The target is an IraD/Gp25-like domain-containing protein.

Target sequence: MMYLGMNRQTGRSLTDLDHVRQSVSDILLTPVGSRLERRTYGSLLPELIDWPQNAALRLQIMAATYTAISRWEPRINLTAITITTQQDGKMTVNISGHYQQSAGGFSLSIPVR

Starting minibinder: GIYYAVMVLQRYERGRPVYEVVVARFDDETGEFRVLPREIFPADYERARRRAFELVRRLSRETRGNHTIMMLDILLQIALDQ

All structures and outcomes here are computed by a prediction model rather than measured in an experiment.

Q: Binder loop residue Ile74 grazes the target's Leu44. What does I74S do?

A: Predicted binding is stronger, and this variant becomes the parent sequence, on which further changes are made. Ser74 lightly touches target Thr67 instead. A small polar side chain may suit this barely buried spot, though such faint contacts explain little.

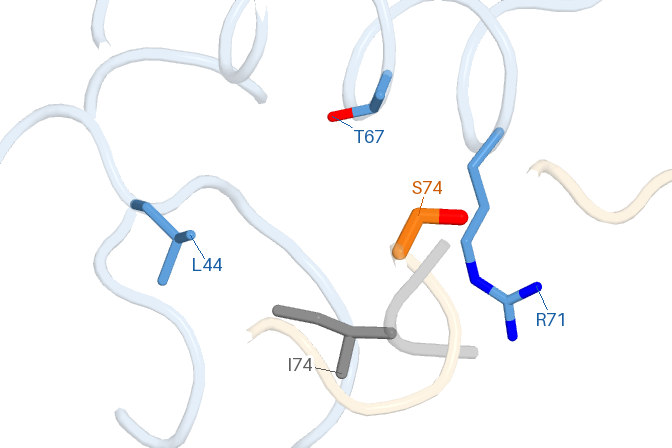
I74S near target Leu44, Thr67 and Arg71, with the old side chain gray, the new one orange and target residues blue. Throughout, dashed lines are the polar contacts of just the one model drawn; the discussion ignores those that don't recur across predictions.

Q: Leu72, on the binder's fifth strand, rests against Ala63 and Thr67 of a target helix. How does L72F fare?

A: Predicted affinity holds about level, so Leu72 stays. The ring meets target Gln60, Ala63 and Ala64, apparently trading one patch of packing for a comparable one.

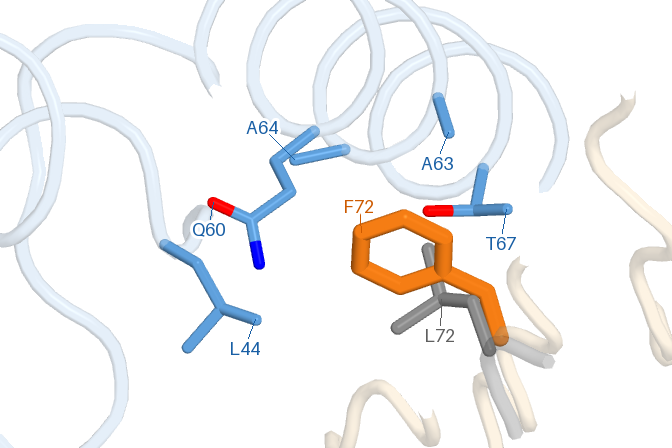
L72F with target Gln60, Ala63, Ala64 and Thr67.

Q: Ala5, on the binder's first strand, contacts target Leu59. What follows from A5W?

A: The change is predicted to destabilize the complex severely and is dropped. The model cannot place the binder reliably, perhaps because tryptophan needs far more room than the methyl group it replaces.

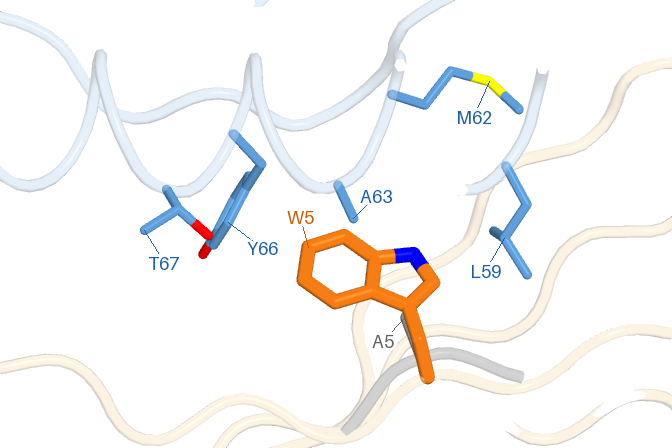
A5W with target Leu59, Met62, Ala63 and Tyr66.

Q: Binder loop residue Leu76 has no consistent contact with the target. Does L76G matter?

A: Predicted binding is essentially unchanged, and the parent sequence stands. Glycine makes no lasting contact either, suggesting that this side chain contributes little.

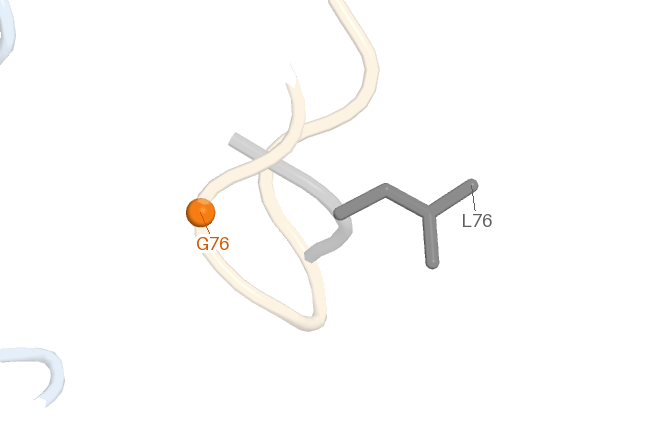
L76G, with the old binder laid onto the new pose and no target residue close enough to draw.

Q: In the binder, Ala5 contacts target Leu59, and Leu72 meets Ala63 and Thr67. On its third strand, Gly31 brushes target Ile81 and Thr82, while Val35 lies against Tyr66. What about A5W+G31K+V35H+L72Y?

A: The variant is far less likely to bind, by the model, and is discarded. No dependable arrangement of the complex emerges. A5W did this alone and could be sufficient, so the other changes cannot be judged.

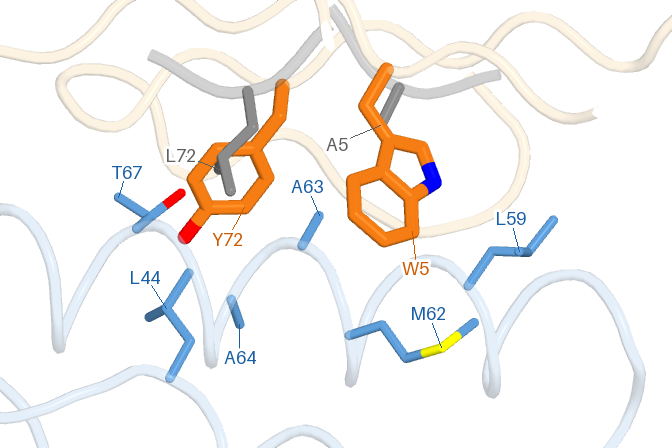
L72Y and A5W with target Leu59, Met62, Ala63 and Thr67.

Q: Ala79, in a binder loop, just reaches target Gln60. What is the effect of A79Y?

A: Predicted affinity falls, and alanine stays. Tyrosine also only skims target Gln60, so its bulk adds no packing. The contacts do not explain the loss.

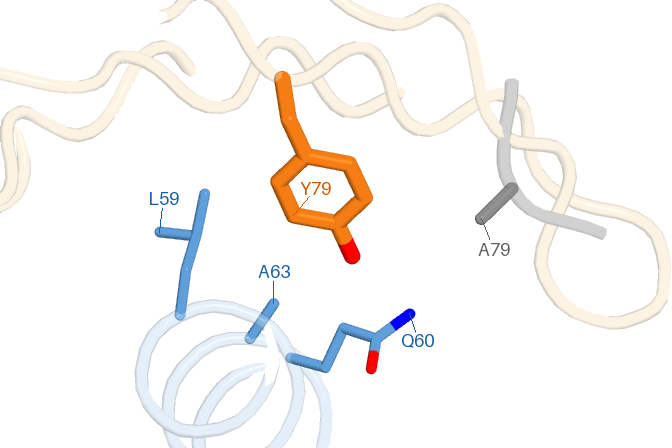
A79Y near target Leu59, Gln60 and Ala63, with the old binder laid onto the new pose.

Q: Glu32, on the binder's third strand, has no regular partner on the target. How does E32I compare?

A: It brings a large predicted gain and joins the parent sequence. Ile32 lies against Thr82 on a target strand, while binder Ala5 loses contact with target Leu59. Isoleucine favors strand geometry and offers a nonpolar surface to threonine's methyl group, either of which may help the two strands sit together.

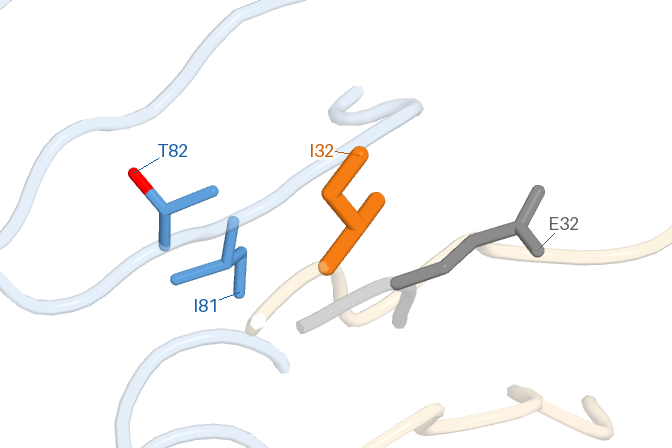
E32I with target Ile81 and Thr82.

Q: Leu9, on the binder's first strand, touches target Tyr66 and Thr67. What happens with L9I?

A: The step is neutral for predicted binding and is not kept. Ile9 retains both contacts and also reaches target Ser70 and Arg71, so touching more residues need not raise predicted affinity.

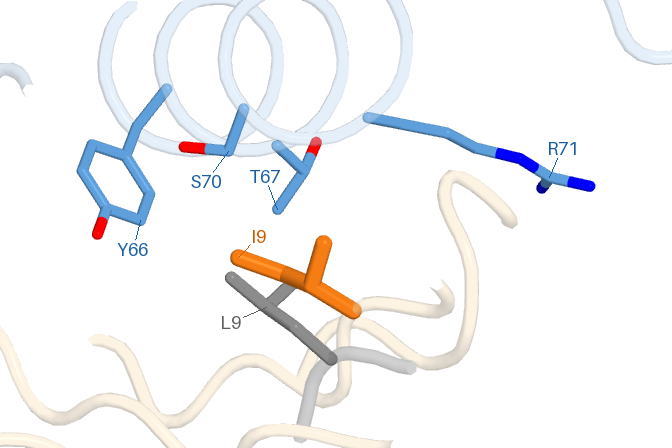
L9I with target Tyr66, Thr67, Ser70 and Arg71.

Q: On the binder's first two strands, Met7 covers target Ala63, Tyr66 and Thr67, and Phe26 covers Ala55, Arg58, Leu59 and Met62. In its loops, Arg38 hydrogen-bonds to target Tyr66 and Leu75 grazes Arg71. What comes of M7V+F26G+R38E+L75A?

A: Predicted binding is much weaker, and the set is rejected. The model finds no convincing way to dock the binder. Removing the broadly packed Phe26 ring is a plausible cause, but the charge reversal and the other shortened side chains may share the blame.

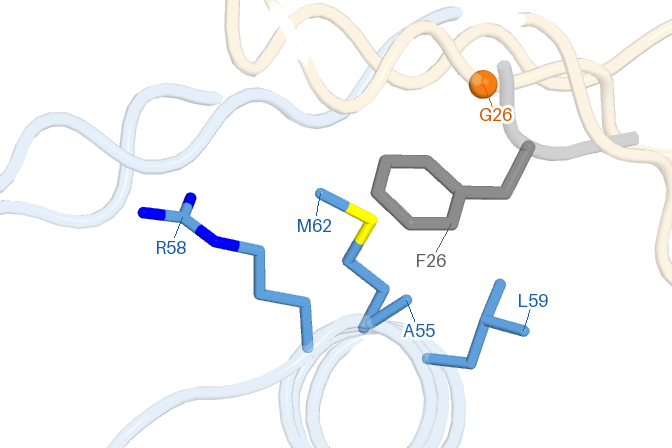
F26G with target Ala55, Arg58, Leu59 and Met62.

Q: In the parent sequence carrying Ile32, binder Leu72 no longer contacts the target consistently. What does L72F do here?

A: Predicted affinity hardly moves, and leucine remains. Phe72 also fails to engage the target, which probably explains the tie.

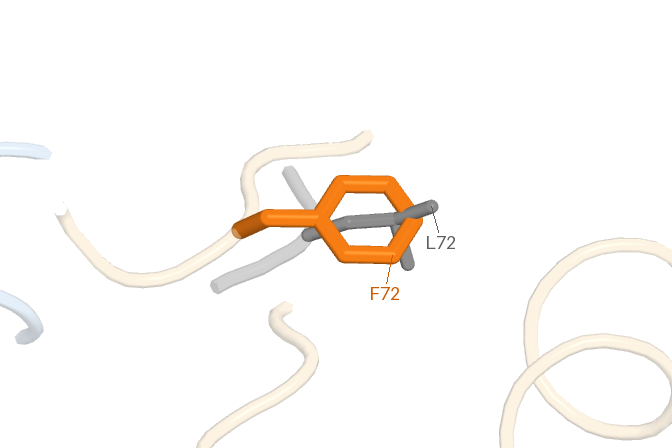
L72F, with no target residue close enough to draw.

Q: Binder Phe33, on the third strand, nestles among target Leu59, Met62, Ala63, Tyr66 and Ile81, while Val35 meets target Tyr66 and Thr79. Their backbones hydrogen-bond to those of Ile81 and Thr79, respectively. Binder Arg38 bonds to target Tyr66, and Met71, on the fifth strand, touches target Ala63, Ala64 and Thr67. How does F33V+V35L+R38V+M71L fare?

A: The result is a large predicted loss, and nothing carries forward. The binder's placement becomes uncertain. The changes may disturb both the strand pairing and the packing beside it, but this step cannot separate their effects.

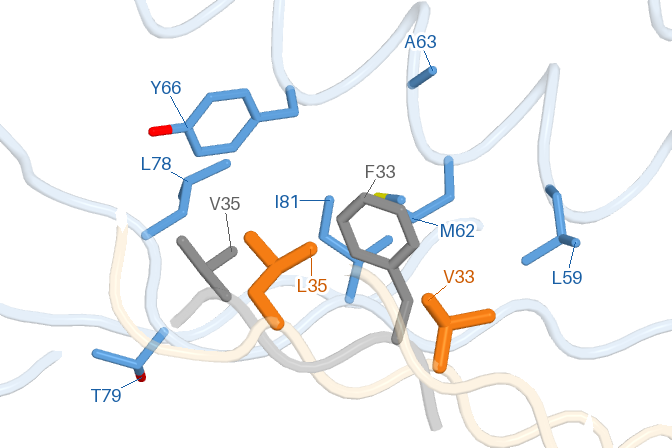
F33V and V35L with target Met62, Tyr66, Thr79 and Ile81.

Q: Binder Val35 sits against target Tyr66 and Thr79 and shares a backbone hydrogen bond with the latter. What does V35L do alone?

A: Predicted affinity falls sharply, so valine stays. Leu35 still touches target Tyr66 but loses both the packing and the bond with Thr79. Binder Phe33 loses target Tyr66, while binder Ala5 regains Leu59. The longer side chain may pry the paired strands apart, and could suffice to explain the preceding step.

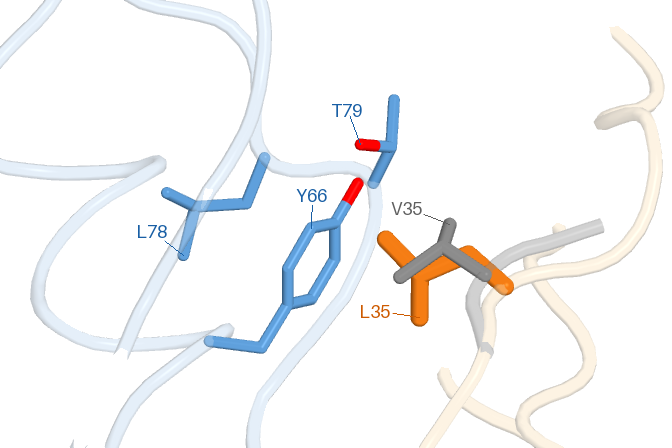
V35L with target Tyr66, Leu78 and Thr79.

Q: Binder Gly31 skims target Ile81, Thr82 and Ile83, and Phe33 bridges the target's helix and Ile81. Binder Arg38 bonds to target Tyr66, and Met71 contacts target Ala63, Ala64 and Thr67. What follows from G31Y+F33N+R38V+M71I?

A: The combination is predicted to destabilize the complex greatly and is set aside. No trustworthy bound structure results. Polar asparagine seems a poor substitute for a ring in a nonpolar pocket, though its effect is not isolated.

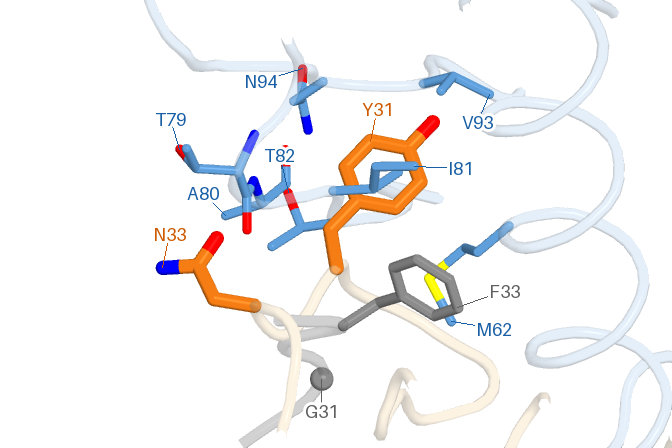
F33N and G31Y near target Met62, Ile81 and Thr82, with the variant laid onto the earlier design's pose.

Q: With Ile32 in the parent sequence, binder Leu76 still lacks a stable target contact. What is the effect of L76G now?

A: By the model, the variant is about as likely to bind, and it is not adopted. Gly76 likewise finds no partner, consistent with a position outside the interface in this design.

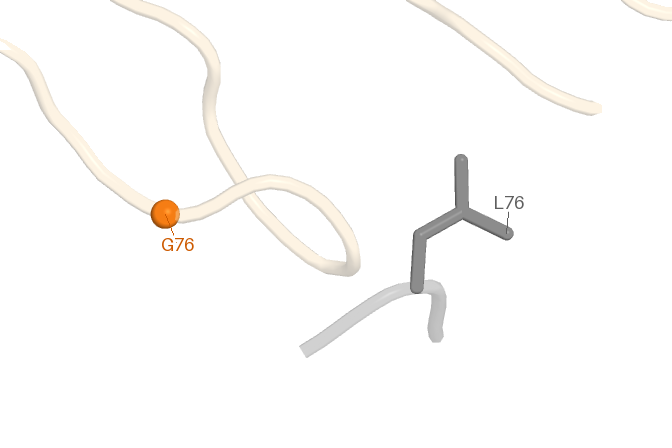
L76G, with the old binder overlaid on the new pose and no target residue near enough to show.

Q: Binder Leu9 contacts target Tyr66 and Thr67, whereas the binder's Leu72, Leu76 and second-strand Glu20 have no persistent target contacts. How does L9I+E20D+L72F+L76G compare?

A: The set is predicted to stabilize the complex, and all four changes enter the parent sequence. Ile9 meets target Tyr66, Thr67 and Ser70, Phe72 settles on target Leu59, Gln60 and Ala63, and Gly76 brushes target Leu44, Ala64 and Thr67. Binder Met70 replaces Ile69 against target Leu59, while target Tyr66 loses its contact with binder Phe33 and its hydrogen bond to Arg38.

Three of these changes were neutral singly, and E20D has no separate test. They may act together to reseat the fifth strand, but none can take the credit alone.

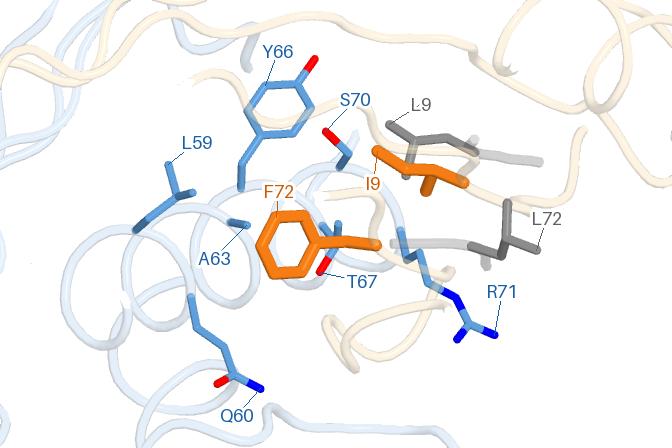
L9I and L72F with target Leu59, Gln60, Ala63, Tyr66, Thr67 and Ser70.

Q: Binder Phe33 now touches target Leu59, Met62, Ala63 and Ile81, with a backbone hydrogen bond to Ile81. What happens when F33Y adds a hydroxyl?

A: Predicted binding is far weaker, and phenylalanine is retained. Tyr33 keeps only target Met62 and Ile81, and the backbone bond disappears. The nonpolar pocket probably offers the hydroxyl neither room nor a partner, displacing the ring and its strand.

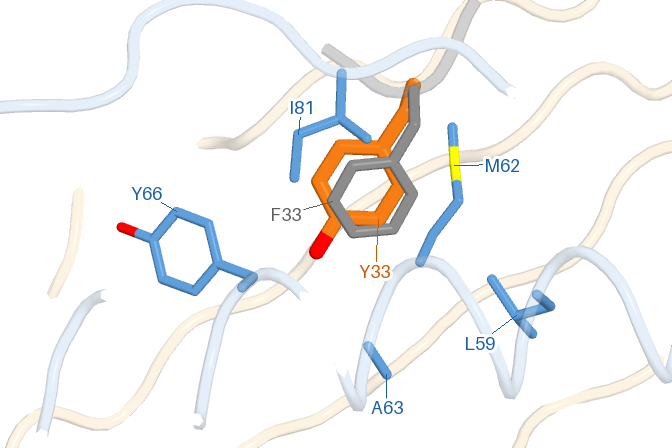
F33Y with target Leu59, Met62, Ala63 and Ile81.

Q: Binder Met7 lies across target Ala63, Tyr66 and Thr67. What does M7H do?

A: This is a predicted loss, so methionine stays. His7 keeps target Ala63 and Tyr66 and hydrogen-bonds to Thr67, while binder Phe33 and Val35 pick up target Tyr66 and Leu78, respectively. Those additions apparently cannot replace the fit of a flexible, nonpolar chain against the helix.

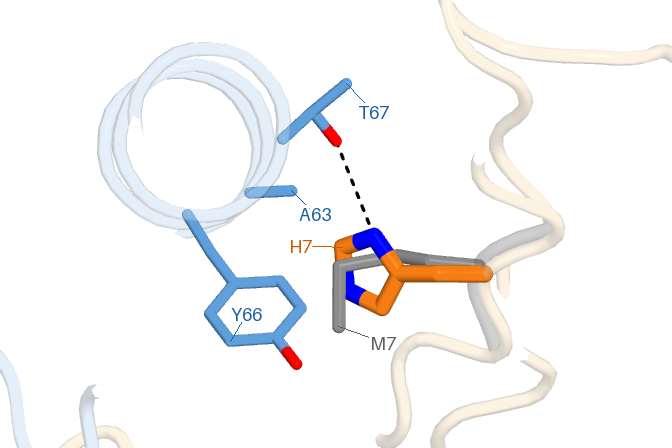
M7H with target Ala63, Tyr66 and Thr67.

Q: Binder Ser74 lightly touches target Thr67 and Arg71. What comes of S74I, which restores the starting residue?

A: Predicted affinity is about the same, and serine remains. Ile74 has no steady partner, binder Met70 gains target Ala56, and binder Met7 loses target Thr67. Serine's earlier advantage therefore seems to depend on the surrounding sequence.

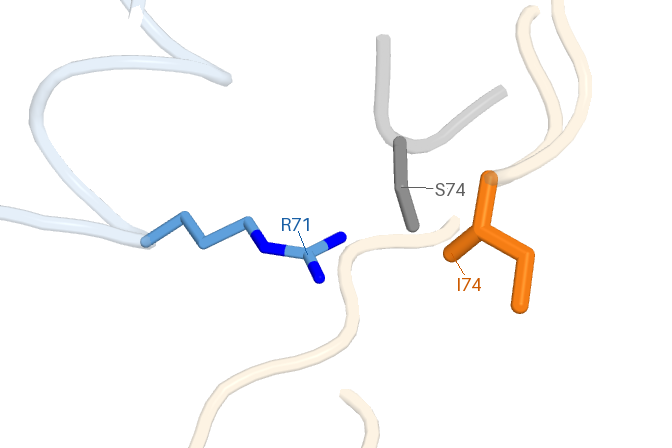
S74I with target Arg71.

Q: Binder Met7 contacts target Ala63, Tyr66 and Thr67, and Val22, on the second strand, also meets Tyr66. In the binder's loops, Arg38 grazes target Asn77 and Gln100, and Gln77 rests on target Leu44. How does M7F+V22I+R38K+Q77L fare?

A: The variant is less likely to bind, by the model, and is not kept. Phe7 holds target Ala63 and Tyr66 but not Thr67, Ile22 stays on Tyr66, Lys38 has no lasting contact, and Leu77 only brushes Leu44. Binder Ile9 and Phe72 lose target Tyr66 and Gln60, respectively, while binder Phe33 regains Tyr66. A rigid ring at position 7 may fit poorly, as with histidine, but the other changes could contribute.

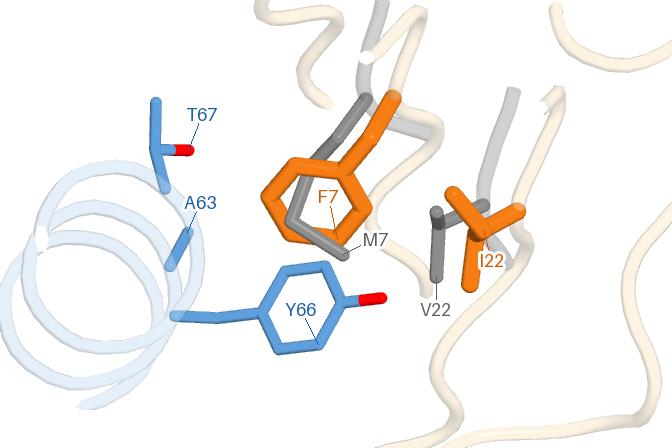
M7F and V22I with target Ala63, Tyr66 and Thr67.

The best design overall carries L9I+E20D+E32I+L72F+S74 in place of Ile74, together with L76G. Its predicted binding is much stronger than that of the start, and its interface is modelled with confidence.

Final sequence: GIYYAVMVIQRYERGRPVYDVVVARFDDETGIFRVLPREIFPADYERARRRAFELVRRLSRETRGNHTIMMFDSLGQIALDQ

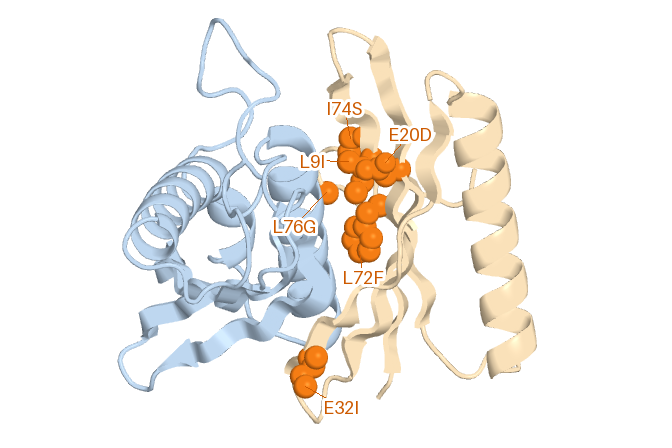
The whole final complex, with the target pale blue, the binder pale orange and side chains that differ from the start as orange spheres.

The predictions favor a binder that pairs one strand with the target's Thr79 to Thr82 stretch and lays nonpolar side chains along the helix from Ala55 to Arg71. On the pairing strand, they prefer isoleucine at position 32 against target Thr82, phenylalanine at 33 between the helix and target Ile81, and compact valine at 35, with backbone hydrogen bonds from the last two. Along the helix, they favor small Ala5 and flexible Met7 in the binder. Its Ile9, Phe26 and Phe72 add nonpolar packing, though support for them comes only from combined changes.

The model disfavors tryptophan at binder position 5, histidine and possibly other rings at 7, tyrosine at 33 or 79, and leucine at 35. Extra contacts or a new side-chain hydrogen bond do not by themselves raise predicted affinity, and preserving the close fit of the paired strands appears to matter more.